Researcher: The target is arsenate reductase from Paenalcaligenes hominis: MTKIYHNPRCSKSRAALDMLNQRDLNPEVILYLQDPPSVEQLQQLVAKSNASLLDLVRTNESIFTELNLAAASEAELYKAVAAHPILLNRPIVETAKGVRLGRPIEAIDDIL

The starting antibody Fv, numbered sequentially along each chain, is: VH: DVQLQESGPGLVKPSQSLSLTCTVTGYSLIFLLQMNWIRQFPGNKLEWMGYIELGPDKDYNPSLKSRISITRDTSKNQFFLQLNSVTTEDTATYYCAIEYGHTSYWGQGTLVTVSA VL: DIVLTQSPTIMSVSPGEKVTLTCSASSSINSLVMYWYQQKPGSSPKVWIYSASKLASGVPARFSGSGSGTSYSLTISSMEAEDAASYFCLQFAQLPDTFGGGTKLELK

In silico complex, binder last:
């Protein structure tokens, strides 16, 4: 069971998908900008990761600053990411072993 | 709610540059995923020209890569197309578009004619 | 570039007839990134079917989409006058995004 939260316009996301396909893992592709994960789904991803939600967020985006997310509560941050999927960093890969952000791509090896 | 409007000159001479502005109302560009330019030739063929997003990412159609620039000004809620060294083959209706979820919002389009 | 080929270029159909429009890709595409646009004269294109088979908001249930790999179709179970338009397929599996050449659907 392998899932990838994918952005086809992102080169690192394409590279991760190619790596998963080359290993015959047959990943389920989730276009997270079109089908954003819910708060509950984000909580499950974070729980399976070795990271915080903030570690999975693109903190350099202007929307992060505009919404003052550095000062947000954990609950507010989950709601903001679910409402504004551009905030979610990519690619994110989930397997039975866990969840990793593929930045660098090698981090994905830990859960394969 | 969300509206896009293209503006710029409708007539451009060969070898000159085509410059267009997309003005977005009803939504802030700081929340937008990707900002695109698409053109439609006589005969209705559509061509994606390129995109930018708020991060460092942008990309252009390889067929245009040497001649195209897409930029934005989020303070004005606008993004821009520049196409250099135009020929009559660049005559088309030019659309700006933004993507959100499974849909896209397009401007009404502006015809640009390239002729001597 | 992934080339999308649509046939026929023009189709004239009587009210109530079943319509099938096709889109062939030069290489295999994940159906999630295969879209169909409808364009009426004087208007910009609108997303009509997304992810190969899912109807955009407000699209009548008589429309359907299907396909995978290199072969995709848009079907209208019973043609209505308001369905007369040009239909384009689009892929964004890899850059550049590419559109099919379109099919102009006319009411007979």
């Amino acid at each position: 069971m392998t899932k990838i939260y994918h952005n086809p316009r992102c080169s690192k996301s394409r590279a991760a998908l190619d790596m998963l396909n080359q290993r015959d893992l047959n990943p389920e592709v989730i276009l997270y900008l079109q089908d954003p994960p819910s708060v509950e789904q984000l909580q499950q991803l974070v729980a399976k990761s070795n990271a915080s939600l903030l570690d999975l967020v693109r903190t350099n985006e202007s929307i992060f600053t505009e919404l003052n997310l550095a000062a947000a509560s954990e609950a507010e941050l989950y709601k903001a990411v679910a409402a504004h999927p551009i905030l979610l960093n990519r690619p994110i890969v989930e397997t039975a072993k866990g969840v990793r952000l593929g930045r660098p791509i090698e981090a994905i090896d830990d859960i394969l | 709610d969300v509206q896009l409007q293209e503006s710029g000159p409708g007539l451009v001479k060969p070898s000159q540059s085509l410059s267009l502005t997309c003005t977005v109302t009803g939504y802030s560009l700081i929340f937008l995923l990707q900002m695109n330019w698409i053109r439609q030739f006589p005969g209705n063929k559509l061509e994606w020209m390129g995109y930018i997003e708020l991060g460092p990412d942008k990309d252009y159609n390889p067929s245009l890569k040497s001649r195209i620039s897409i930029t934005r000004d989020t303070s004005k809620n606008q993004f821009f197309l520049q196409l250099n060294s135009v020929t009559t083959e660049d005559t088309a209706t030019y659309y700006c578009a933004i993507e959100y979820g499974h849909t896209s919002y397009w401007g009404q389009g502006t015809l640009v004619t390239v002729s001597a | 570039d992934i080339v999308l080929t649509q046939s026929p270029t023009i189709m004239s159909v009587s009210p109530g007839e079943k319509v099938t429009l096709t889109c062939s890709a030069s290489s295999s595409i994940n159906s999630l990134v295969m879209y169909w646009y409808q364009q009426k004269p004087g208007s910009s294109p609108k997303v009509w079917i997304y992810s190969a088979s899912k109807l955009a908001s407000g699209v009548p249930a008589r429309f359907s989409g299907s396909g995978s790999g290199t072969s995709y179709s848009l079907t209208i179970s019973s043609m209505e006058a308001e369905d007369a338009a040009s239909y384009f397929c689009l892929q964004f599996a890899q850059l550049p995004d590419t559109f099919g050449g379109g099919t102009k659907l006319e009411l007979k």

All structures and binding changes here come from computer predictions of each variant, not from measurements.

The first step is heavy L54A/G101F with light D97N. Heavy Leu54 grazes the target's Glu61 and Ser62, heavy Gly101 grazes Leu33 and Gln34, and light Asp97 forms a salt bridge with Arg9. What happens?

Modeller: Predicted binding is much weaker, so the start remains the running best. The model cannot place this variant reliably, and no single replacement can be blamed.

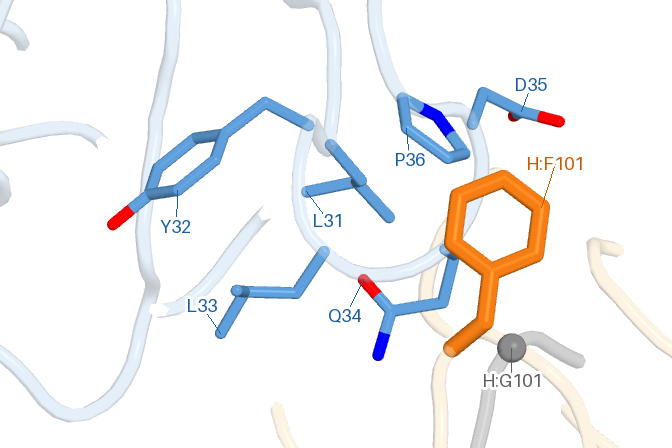
Heavy G101F overlaid on the earlier pose near target Leu33 and Gln34, with the old side chain gray, the new one orange and the target blue. Throughout, dashed lines are the polar contacts of just the one model drawn; a bond that most other predictions lack is treated as absent in the text.

Researcher: And heavy Y51D? The tyrosine lies against the target's Arg9 and hydrogen-bonds to its backbone.

Modeller: That is predicted to be very damaging, and no dependable binding arrangement emerges. Aspartate complements arginine's charge, but probably lacks the ring's reach and broad surface.

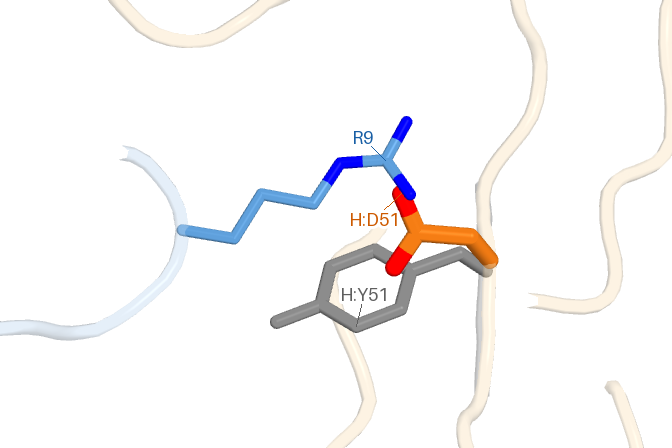
Heavy Y51D overlaid on the earlier pose beside target Arg9.

Researcher: What about light D97S, at the aspartate paired with the target's Arg9?

Modeller: It is predicted to be tolerated, with no real change, and is not kept. Serine only brushes Arg9, while light Val33 gains contact with the target's Pro8. The salt bridge may be dispensable because heavy Glu99 also pairs with Arg9.

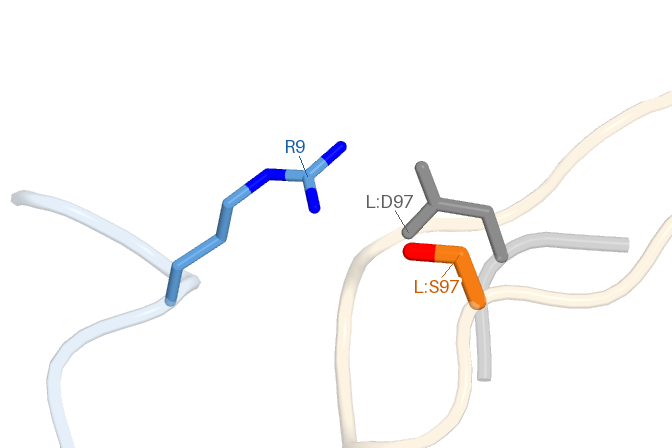
Light D97S beside target Arg9.

Researcher: Next is light A93L. The alanine makes marginal contact with the target's Pro8.

Modeller: Computed binding goes down sharply, and the antibody's placement becomes uncertain. There may be too little room for leucine.

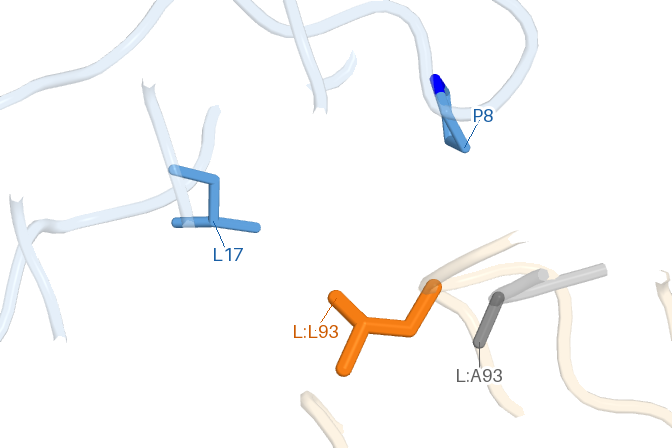
Light A93L near target Pro8 and Leu17.

Researcher: How does heavy G55A fare? The glycine skims the target's Glu61.

Modeller: Predicted binding is about the same, so we stay with the start. Alanine also just skims Glu61; a methyl group seems too small to add much.

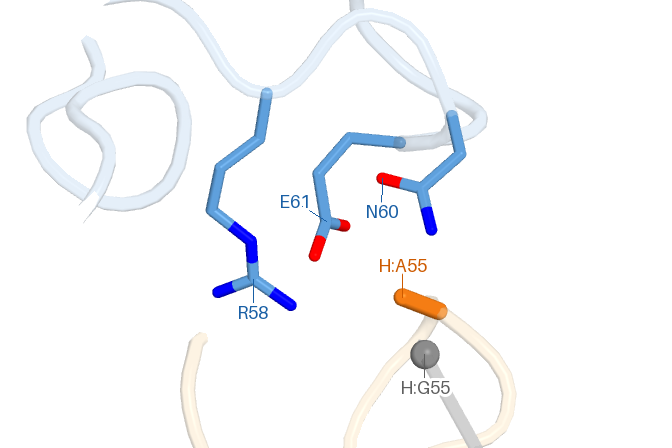
Heavy G55A near target Arg58, Asn60 and Glu61.

Researcher: Now take heavy L32W/G55L/G101R. Leu32 has no consistent target contact, Gly55 skims the target's Glu61, and Gly101 grazes its Leu33 and Gln34.

Modeller: This is expected to be a stronger binder and becomes the running best. Heavy Leu55 rests against the target's Asn60 and Glu61, and heavy Arg101 against Pro36. Heavy Trp32 finds no lasting partner, and heavy His102 loses its packing against Asp35. Longer side chains plausibly fill gaps left by the glycines, but the credit cannot be divided.

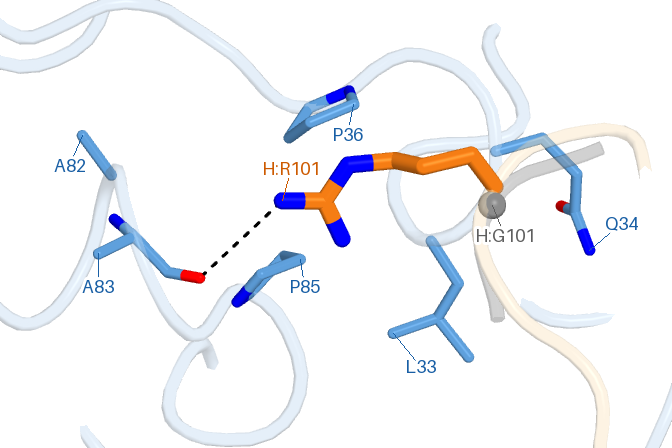
Heavy G101R near target Leu33, Gln34 and Pro36.

Researcher: On that design, what of heavy L55Y/E99Y with light D97G? Leu55 contacts the target's Asn60 and Glu61, and both acids form salt bridges with its Arg9.

Modeller: By the model, it is far less likely to bind, and it has no settled position. Losing both acidic partners of Arg9 may cost more than losing one, though either tyrosine could also clash.

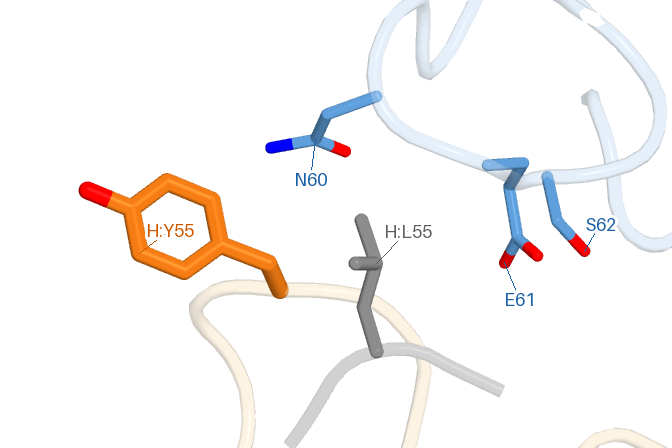
Heavy L55Y near target Asn60, Glu61 and Ser62.

Researcher: And heavy H102R? The histidine lies against the target's Gln34 and hydrogen-bonds to that residue's backbone and to Asp35.

Modeller: Predicted binding is weaker. Arginine forms a salt bridge with Asp35 but gives up Gln34. Heavy Tyr51 also loses its hydrogen bond to the target's Arg9, and light Phe92 its contact with Leu31. The compact ring apparently fits this loop better.

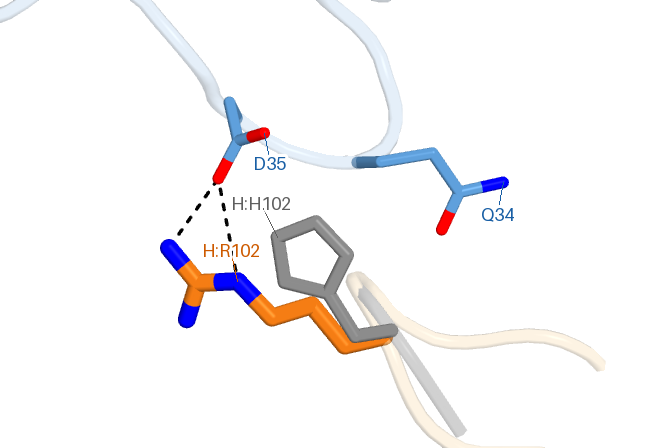
Heavy H102R beside target Gln34 and Asp35.

Researcher: Consider heavy F31W with light F92I/D97Y. Phe31 touches the target's Ile63 and His84, Phe92 its Pro8 and Leu31, and Asp97 pairs with its Arg9.

Modeller: The combination is predicted to be highly damaging. Three contact points change shape at once, and without a trustworthy structure the cause stays open.

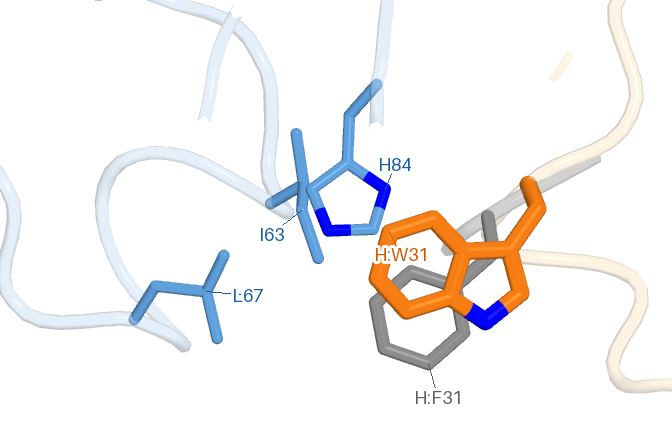
Heavy F31W near target Ile63, Leu67 and His84.

Researcher: What does heavy L54I do? The leucine lightly touches the target's Glu61, Ser62 and Ile63.

Modeller: Computed binding goes up, making this the running best. Isoleucine itself only brushes Glu66 and Leu67, but its neighbours rearrange. Heavy Trp32 gains the target's Leu67 and His84, and heavy Leu55 gains Ile63. Heavy Ile30, Phe31 and Leu33 lose Glu66, Ile63 and Ile86, respectively. Branching nearer the backbone may reseat the loop against this largely nonpolar patch.

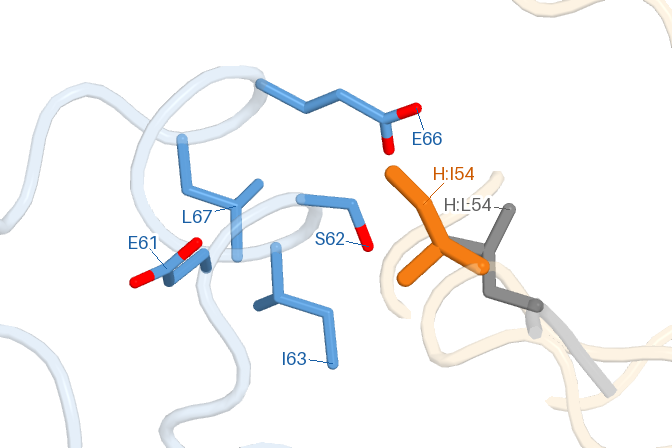
Heavy L54I near target Ser62, Ile63, Glu66 and Leu67.

Researcher: Next comes heavy I54L with light L32I/M34L. Ile54 brushes the target's Glu66 and Leu67, light Leu32 contacts its Val29, and Met34 has no regular partner there.

Modeller: This is expected to be a much weaker binder. Light Ile32 reaches the target's Val29 and Leu31, and light Leu34 stays out of contact. However, heavy Trp32 loses Leu67 and His84, and heavy Glu53 loses Ile86. Undoing the isoleucine at heavy 54 probably contributes.

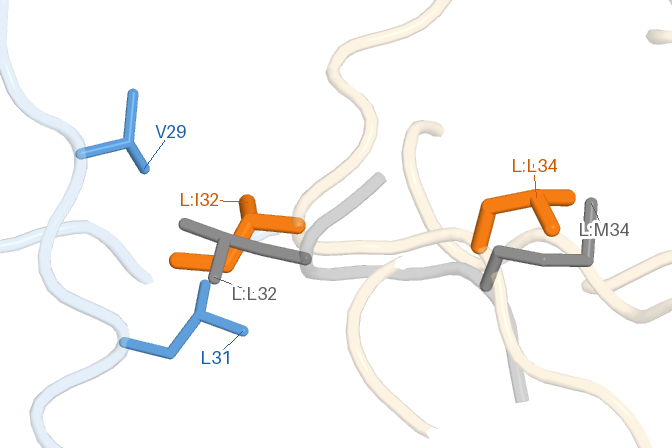
Light L32I/M34L near target Val29 and Leu31.

Researcher: And heavy E53D? The glutamate forms a salt bridge with the target's Arg58 and lies against Ile86.

Modeller: Computed binding goes down. Aspartate loses the bridge and scarcely reaches Ile86, while heavy Leu55 shifts from the target's Ile63 toward Glu61 and Ser62. The charge is unchanged, so length seems to matter.

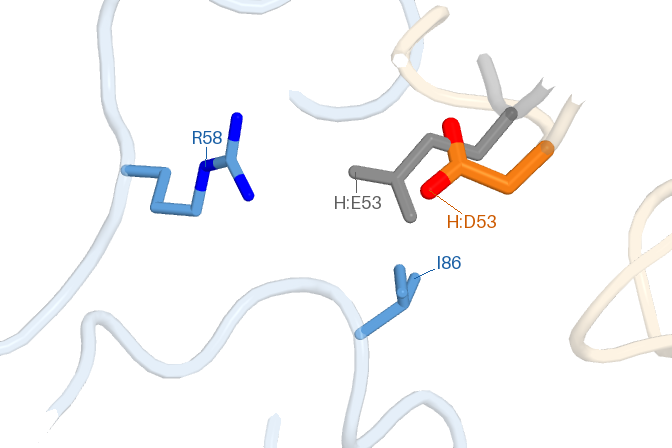
Heavy E53D beside target Arg58 and Ile86.

Researcher: How about heavy L29E/I54L with light L32I? Leu29 has no stable target contact, Ile54 brushes the target's Glu66 and Leu67, and light Leu32 contacts its Val29.

Modeller: Predicted binding is far weaker. Heavy Glu29 only grazes the target's Ala83 and His84, heavy Leu54 holds no contact, and light Ile32 again reaches Val29 and Leu31. Heavy Trp32 again loses Leu67 and His84. Both steps combining heavy I54L with light L32I fare poorly, which casts suspicion on that pair without separating them.

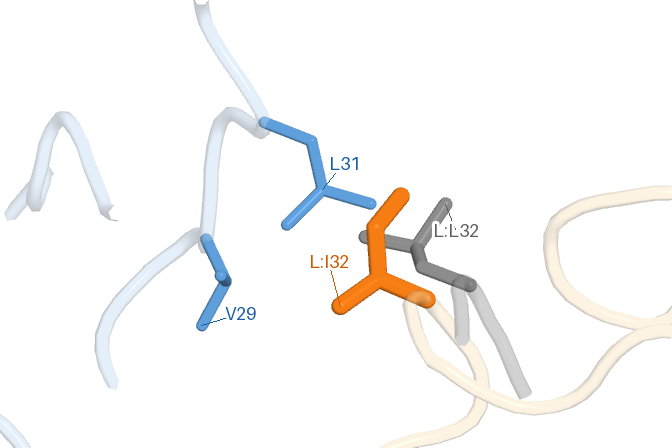
Light L32I beside target Val29 and Leu31.

Researcher: What about heavy F31L? In the running best, the phenylalanine has no persistent target contact.

Modeller: It is predicted to be advantageous and is carried forward. Leucine settles against the target's His84, perhaps because a smaller, more flexible side chain fits where the ring no longer does.

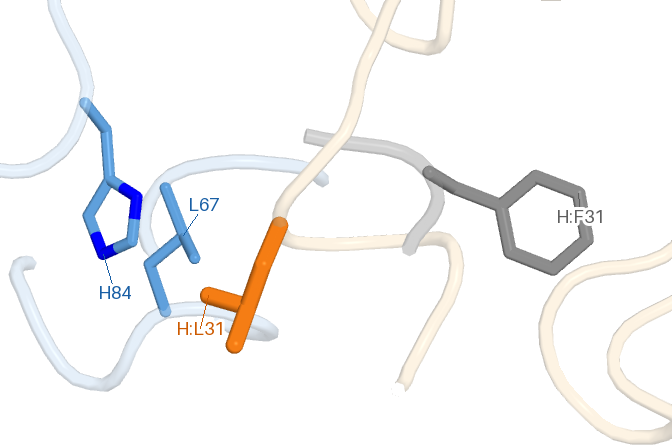
Heavy F31L near target Leu67 and His84, with the old binder overlaid on the new pose.

Researcher: And light F92Y? The phenylalanine touches the target's Pro8 and Leu31.

Modeller: By the model, that is much less likely to bind. Tyrosine keeps Pro8 but loses Leu31, while both it and light Tyr35 gain hydrogen bonds to the target's Gln34. The hydroxyl may pull the ring from its nonpolar seat, a loss the new bonds apparently cannot offset.

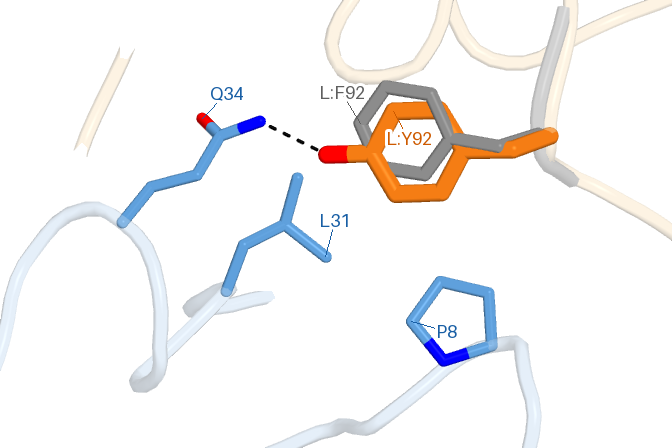
Light F92Y among target Pro8, Leu31 and Gln34.

Researcher: Which design comes out best overall?

Modeller: The one with heavy F31L/L32W/L54I/G55L/G101R and the original light chain. Its predicted binding is far stronger than the start's, and the model is confident of the interface. Its sequence is: VH: DVQLQESGPGLVKPSQSLSLTCTVTGYSLILWLQMNWIRQFPGNKLEWMGYIEILPDKDYNPSLKSRISITRDTSKNQFFLQLNSVTTEDTATYYCAIEYRHTSYWGQGTLVTVSA VL: DIVLTQSPTIMSVSPGEKVTLTCSASSSINSLVMYWYQQKPGSSPKVWIYSASKLASGVPARFSGSGSGTSYSLTISSMEAEDAASYFCLQFAQLPDTFGGGTKLELK

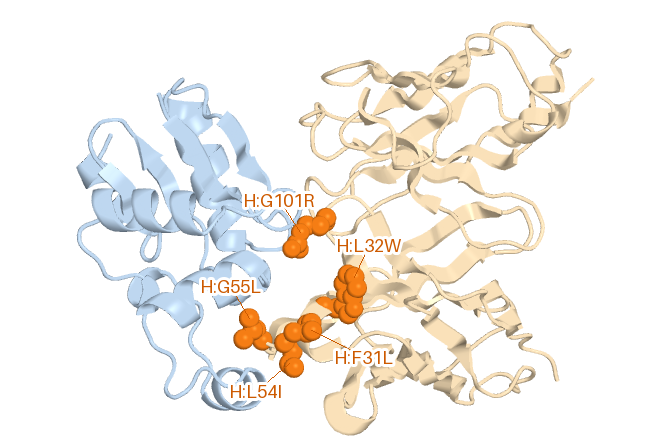
The final complex, with the target pale blue, the binder pale orange and the changed side chains as orange spheres.

Researcher: So what does this target want from a binder?

Modeller: The predictions favor surrounding the target's Arg9 with heavy Tyr51's ring, a hydrogen bond from heavy Asn36, and the acids heavy Glu99 and light Asp97, though the latter can become serine. The target's Arg58 suits the long acid heavy Glu53, aided by heavy Asp57, which also pairs with Arg90.

The target's patch around Ile63, His84, Ile86 and Leu87 favors aliphatic side chains: heavy Leu31, Leu33, Ile54 and Leu55. Its Gln34 to Pro36 loop suits heavy His102, with heavy Arg101 alongside. Its Pro8, Val29 and Leu31 take nonpolar partners, light Leu32, Val33 and Phe92.

The predictions argue against shortening heavy Glu53, putting aspartate at heavy 51, enlarging light Ala93 to leucine, or trading the close fit of heavy His102 or light Phe92 for a new salt bridge or hydrogen bond.